User: Which surface of this DUF1667 domain-containing protein does the minibinder cover?

Target: MEKKELTCIGCPVGCSITVKREGEEIVSVEGNSCRIGDRYARSEVTNPVRTLTSTVLITDGVIPRVSVRTTQAVPKGKIADCMREIDRLRLQAPVPIGETILKDIAGTGVDVIVTKNVDRI

Starting binder: MKDEDVNWAIFLFQDGAEDIEDPEDRAKFKDFIEDLVDFMAHEGYKKKKDRKKMIKDIEKMMKMVKKHKDLDDLYAALEDFEAELEAAA

Structure prediction before any mutation:
Amino acid sequence: MEKKELTCIGCPVGCSITVKREGEEIVSVEGNSCRIGDRYARSEVTNPVRTLTSTVLITDGVIPRVSVRTTQAVPKGKIADCMREIDRLRLQAPVPIGETILKDIAGTGVDVIVTKNVDRI
Amino acid sequence: MKDEDVNWAIFLFQDGAEDIEDPEDRAKFKDFIEDLVDFMAHEGYKKKKDRKKMIKDIEKMMKMVKKHKDLDDLYAALEDFEAELEAAA
């Protein structure tokens, strides 16, 4: 269960609003005086996070690419930047499953690991 | 078809799979995603035979997804990816 405290800017009252989340689901919105505050709070907290799976080119591997993933979920708004950084990576076989190949992707504090062993030709 | 397009498709389908409420269908869709990752790992999009097989798998997923309400975005993503594979000659 995650909590976020907001001050509504949708009207002059400026209510203090508490939004409770569980993953991407808003569980409750409390403290708002009007429906405008409710909509504002829900809009402000919809910053979903996702674990990212992708593939990376690998030189001299038994297969030409290896599957990778972020070690934790990253903000959805950062996915395009993450994909850009991943698409630039080039690996050299062999690589073991679990190896960290990129740290702090797109400034998120999240690392990228390989999810498969790829042997050298 | 570009490597980035297939990588982006993996993300889009992974993101959309969590919206499938039926556990059996969600599991089947996640199996499809694993097949897609393997397809990309072998650069299957560069091989006509592999593209044809993936197109059939996409069509199976489209039929399954169409049965569920509120999955229009996932269906459209499947359609777009299928069209990209068909256009790759």

Reply: Its first helix lies across target residues R50 to T55 and a helical patch including I79, M83 and D87. Its second helix and the following loop reach target I63 to R65. All structures and outcomes here are model predictions, and real binding may differ.

User: What does the first step, D3→P + W8→M + E18→Q + E59→K, do to the binder?

Reply: It outperforms the start in silico and becomes the reference, the design that further substitutions build on. P3 gives up a salt bridge to target R65, and M8 keeps only M83 of the tryptophan's partners. Q18 gains target I9, while K59 stays clear of the interface. These contacts don't explain the gain.

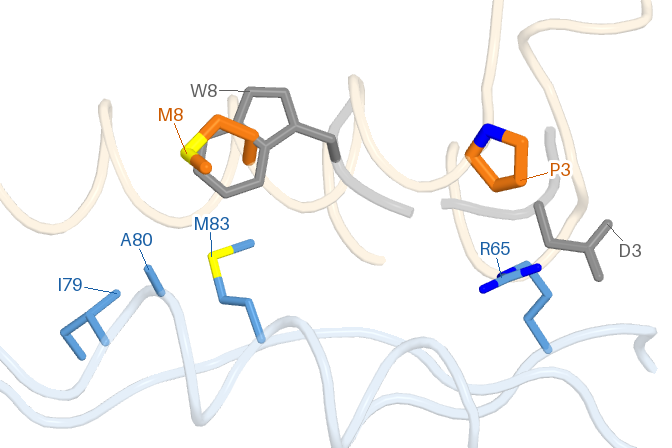
W8→M and D3→P near target R65, I79, A80 and M83, with old side chains gray, new ones orange and target residues blue. In every panel, a dashed line is a polar contact in that particular model; only those that persist from model to model count as bonds in the text.

User: What about F11→A + H42→R?

Reply: It scores level with the reference, which stays. A11 trades target R50, L52 and I79 for M83, and R42 leaves I63. Binder Q14 and D15 pick up target L52 and K76, perhaps compensating for the missing ring.

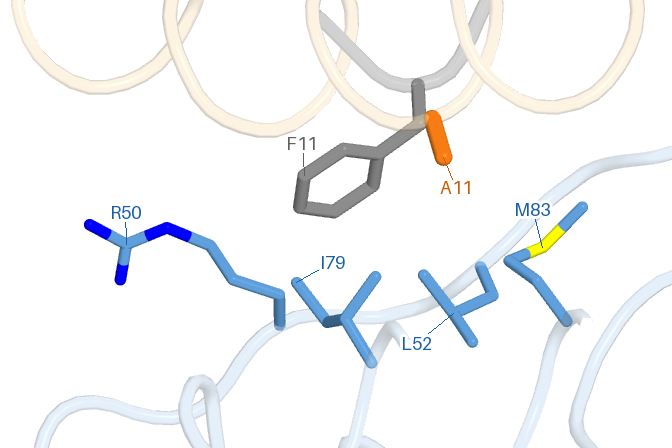
F11→A beside target R50, L52, I79 and M83.

User: And M8→I + I10→H + A41→E + H42→I?

Reply: Computed binding goes down. E41 adds hydrogen bonds to target S67 and a salt bridge to K116, but I42 leaves I63. H10 bonds to the backbone of target T53 while binder Q14 loses that bond, so the new contacts may come at the expense of existing ones.

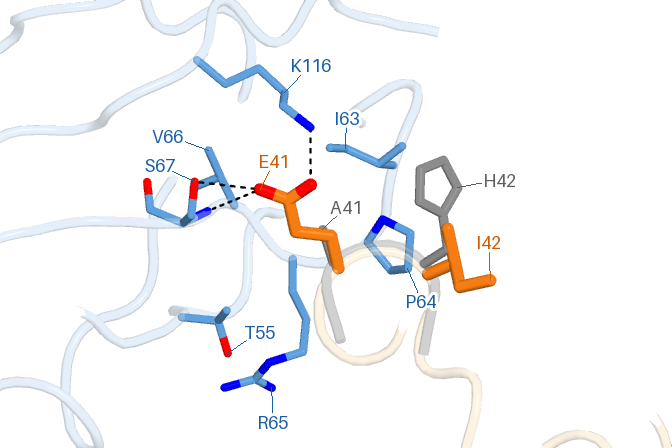
A41→E and H42→I near target I63, R65, S67 and K116.

User: How does Q14→R + D15→N fare?

Reply: It scores far below the reference. R14 still bonds to target T53 but no longer to its backbone. Neutral N15 loses the salt bridge with target R50 and meets S43 as the binder shifts. The two lost links plausibly held the helix in place.

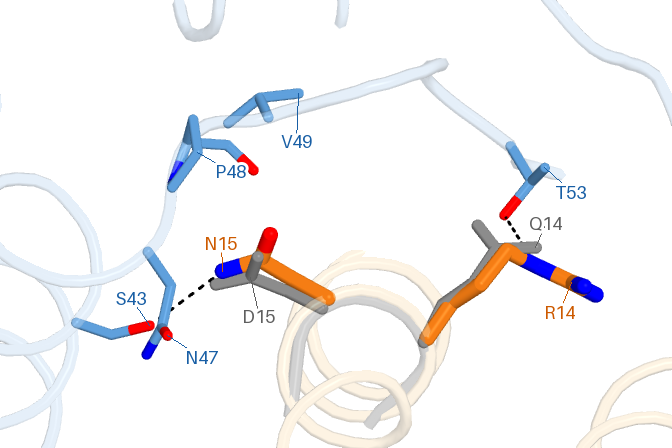
D15→N and Q14→R near target S43 and T53, with the old binder overlaid on the new pose.

User: What happens with D15→Q + Q18→V + D19→Y + M40→L?

Reply: The calculation strongly disfavors it. The binder has no reliable placement, so its new contacts are unknown. Removing the charge that pairs with target R50 is one possible cause.

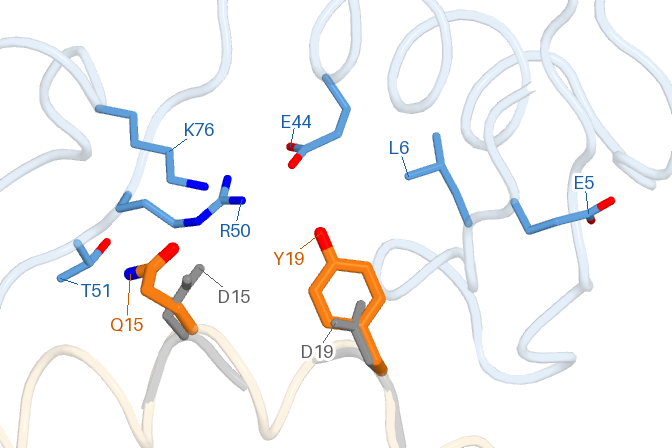
D15→Q and D19→Y near target R50 and K76, superposed on the reference pose.

User: And N7→K + V37→I?

Reply: Computed binding falls sharply. N7 hydrogen-bonds to target S54, T55 and D87, its amide acting as both donor and acceptor. Lysine forms a salt bridge with D87 but loses that network and approaches the positive R65. I37 reaches target T53, and the binder shifts.

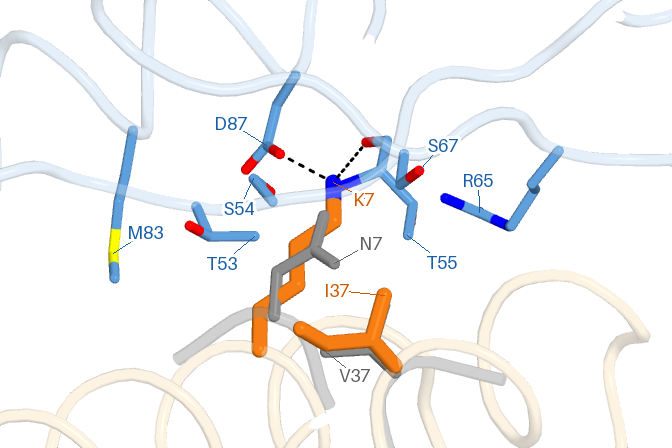
N7→K and V37→I near target T53, S54, T55, R65 and D87.

User: What of Q14→R + D38→E + M40→Q + E43→L?

Reply: It underperforms badly in silico, with no dependable binding geometry. It replaces Q14, which bonds to target T53, and both M40 and E43, which rest against R65. Their separate effects are unclear.

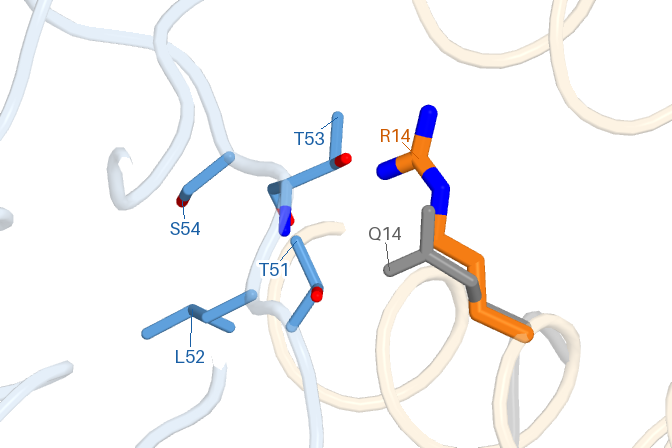
Q14→R beside target T51 to S54, superposed on the reference pose.

User: How about F11→R + E21→D + M40→S + A41→R?

Reply: This scores below the reference. R11 loses target R50 and L52, placing a charge by the hydrophobic I79 and M83. S40 bonds to target T55. R41 keeps its backbone bond to R65 but nears the positive K116. Either arginine could be costly.

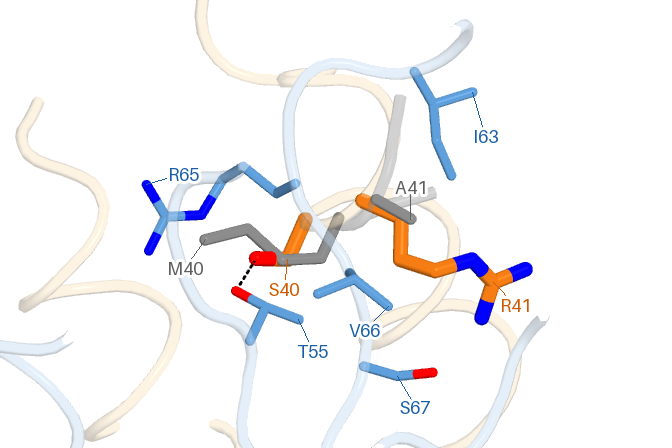
A41→R and M40→S near target T55, I63, R65 and S67.

User: What does N7→D + I10→L give?

Reply: A large drop in computed binding. L10 touches target T53 as isoleucine does, while D7 keeps only the hydrogen bond to S54. Aspartate has asparagine's shape but lacks its donor group and likely repels target D87.

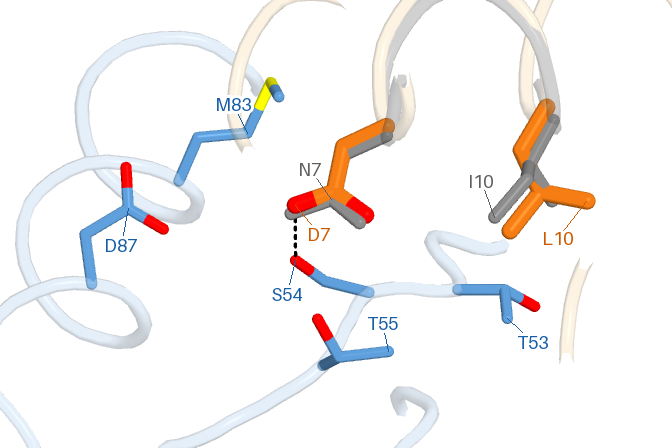
N7→D and I10→L near target T53, S54 and D87, with the old binder overlaid on the new pose.

User: And E4→D + E21→N?

Reply: The pair is heavily disfavored by the calculation. The shorter D4 sits close to the like-charged target D87, N21 leaves T7, and binder M8 loses M83. These modest changes don't readily account for so large a drop.

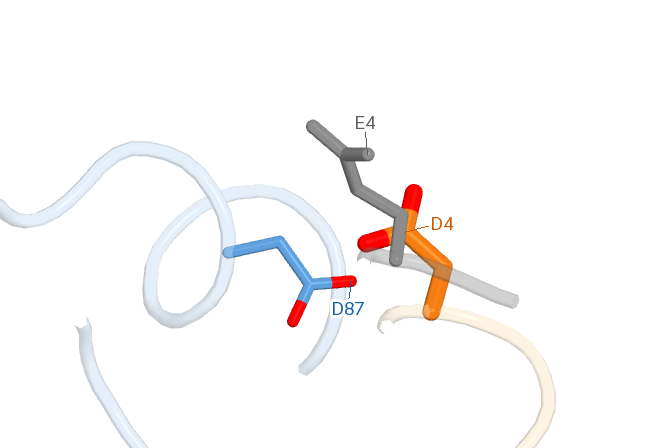
E4→D beside target D87.

User: What follows from P3→A + E4→P + N7→S + M40→I?

Reply: It lands far below the reference in silico. S7 bonds to target S54 but not T55 or D87, probably because it is too short to span them. I40 loses target R65, and P4 may alter the helix's first turn.

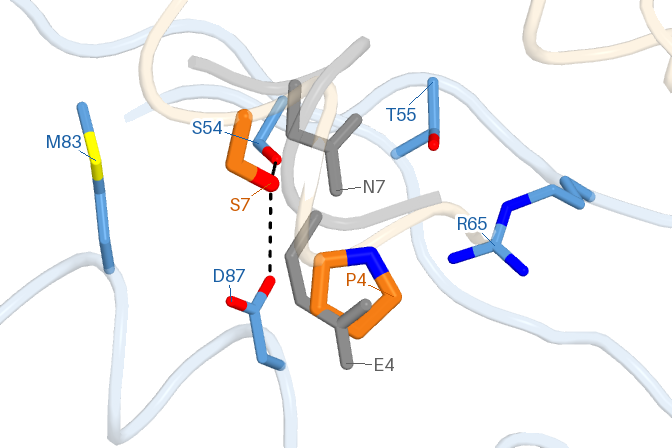
N7→S and E4→P near target S54, T55 and D87.

User: And E4→T + N7→K + M40→E + K49→E?

Reply: Computed binding goes down steeply. K7 reaches target D87 and the backbone of T55, but misses S54 and again approaches R65. E40 bonds to T55 too, yet the binder shifts and its F11 leaves target L52. A salt bridge seems a poor replacement for asparagine's network.

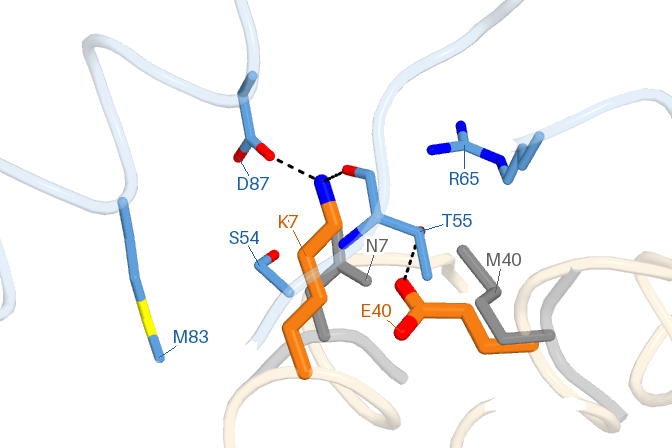
N7→K and M40→E near target T55, R65 and D87.

User: What about I10→V + Q18→V + A41→G + E43→D?

Reply: It underperforms by a wide margin in silico, and its placement is uncertain. Shorter side chains could weaken contact with target T53 and P64, and flexible glycine could loosen the backbone bond to R65.

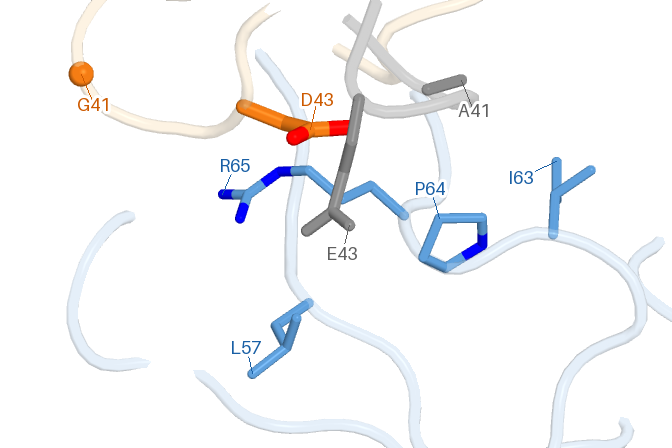
E43→D and A41→G near target I63, P64 and R65, superposed on the reference pose.

User: How does M40→A + G44→A fare?

Reply: The calculation favors it, and it becomes the reference. A40 only grazes target T55 and R65, while binder E43 gains a salt bridge to R65 and binder F11 reaches M83. Removing methionine may let R65 settle. A44 makes no lasting contact but could stiffen the loop, so either substitution may be responsible.

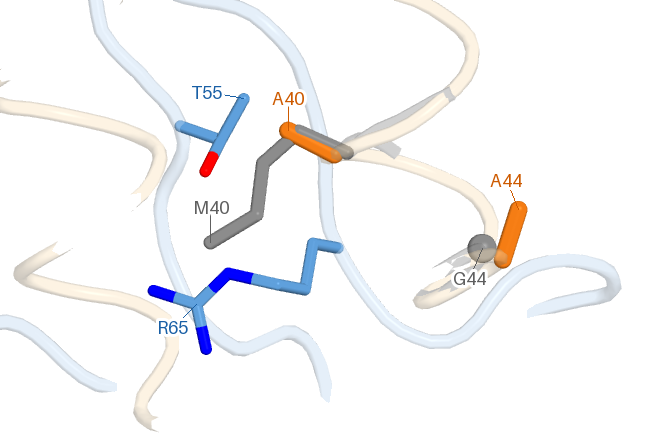
M40→A and G44→A near target T55 and R65.

User: And E4→M + F11→M + E43→S + Y45→A?

Reply: It scores far below the new reference. S43 cannot form the salt bridge to target R65, M11 loses R50, and M4 leaves D87. Binder N7 also loses its bond to D87, suggesting the disturbance spreads.

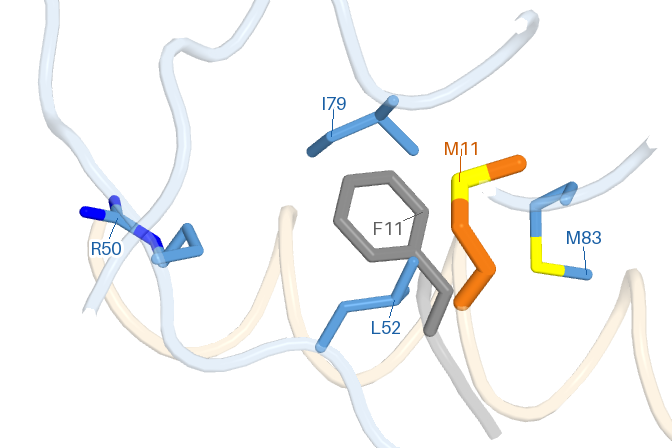
F11→M beside target R50, L52, I79 and M83.

User: What does F11→L + D15→S + Q18→F + A41→Y do?

Reply: Computed binding drops sharply, and no trustworthy arrangement emerges. Serine removes the charge that pairs with target R50 and K76 in the reference, and tyrosine may crowd the backbone contact at R65.

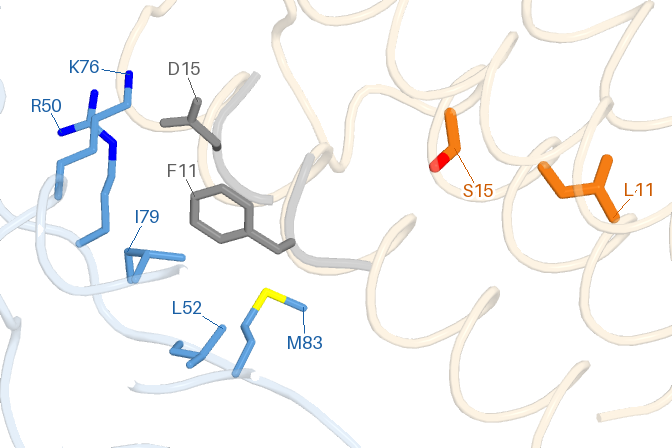
D15→S and F11→L near target R50, L52 and K76, superposed on the reference pose.

User: And P3→I + D15→S + Q18→M + E21→Q?

Reply: It underperforms the reference in silico. I3 keeps target R65, and S15 hydrogen-bonds to R50, but the salt bridges to R50 and K76 disappear, as does binder N7's bond to D87. A neutral hydroxyl probably suits this positive patch less well than a carboxylate.

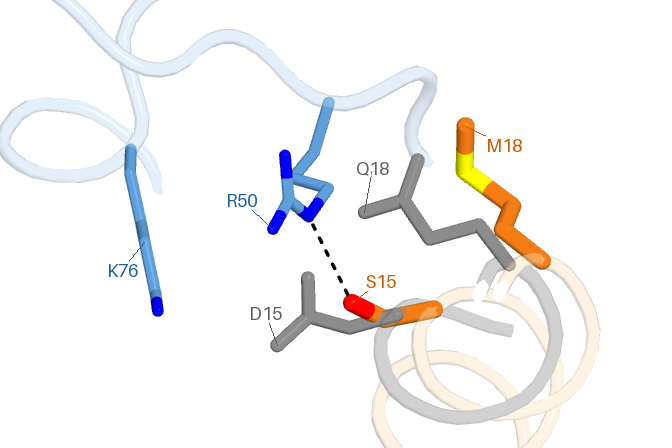
D15→S and Q18→M near target R50 and K76.

User: Which design comes out best, and what does this target want?

Reply: The best carries D3→P + W8→M + E18→Q + E59→K and M40→A + G44→A. It scores far above the start, with a confidently predicted interface.

Final binder: MKPEDVNMAIFLFQDGAQDIEDPEDRAKFKDFIEDLVDFAAHEAYKKKKDRKKMIKDIKKMMKMVKKHKDLDDLYAALEDFEAELEAAA

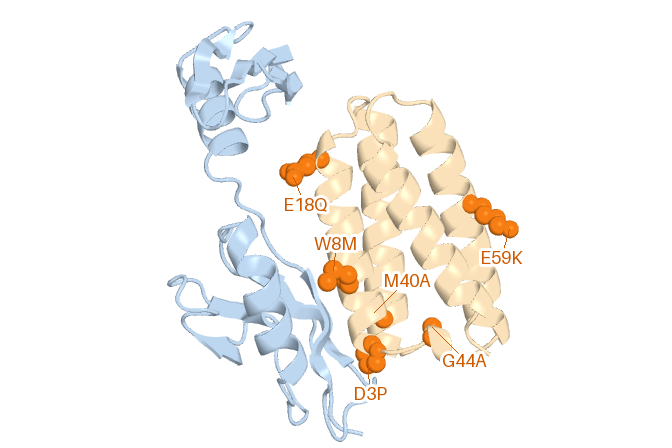
The final complex, with the target pale blue, the binder pale orange and side chains that differ from the start as orange spheres.

The predictions favor a polar core on the binder's first helix: asparagine at 7 for target S54, T55 and D87, glutamine at 14 for T53, and aspartate at 15 for R50 and K76. Every variant replacing one of these fares worse, though always alongside other substitutions.

Hydrophobic binder residues at 8, 10 and 11 cover target M83, T53, L52 and I79, although the ring at 11 is dispensable in one pairing. Around target R65, the calculation favors alanines at binder 40 and 44, alanine at 41 making the backbone bond, and glutamate at 43. It suggests avoiding charged or shortened side chains at 7, neutral ones at 15, and bulky ones at 41, even when they add contacts.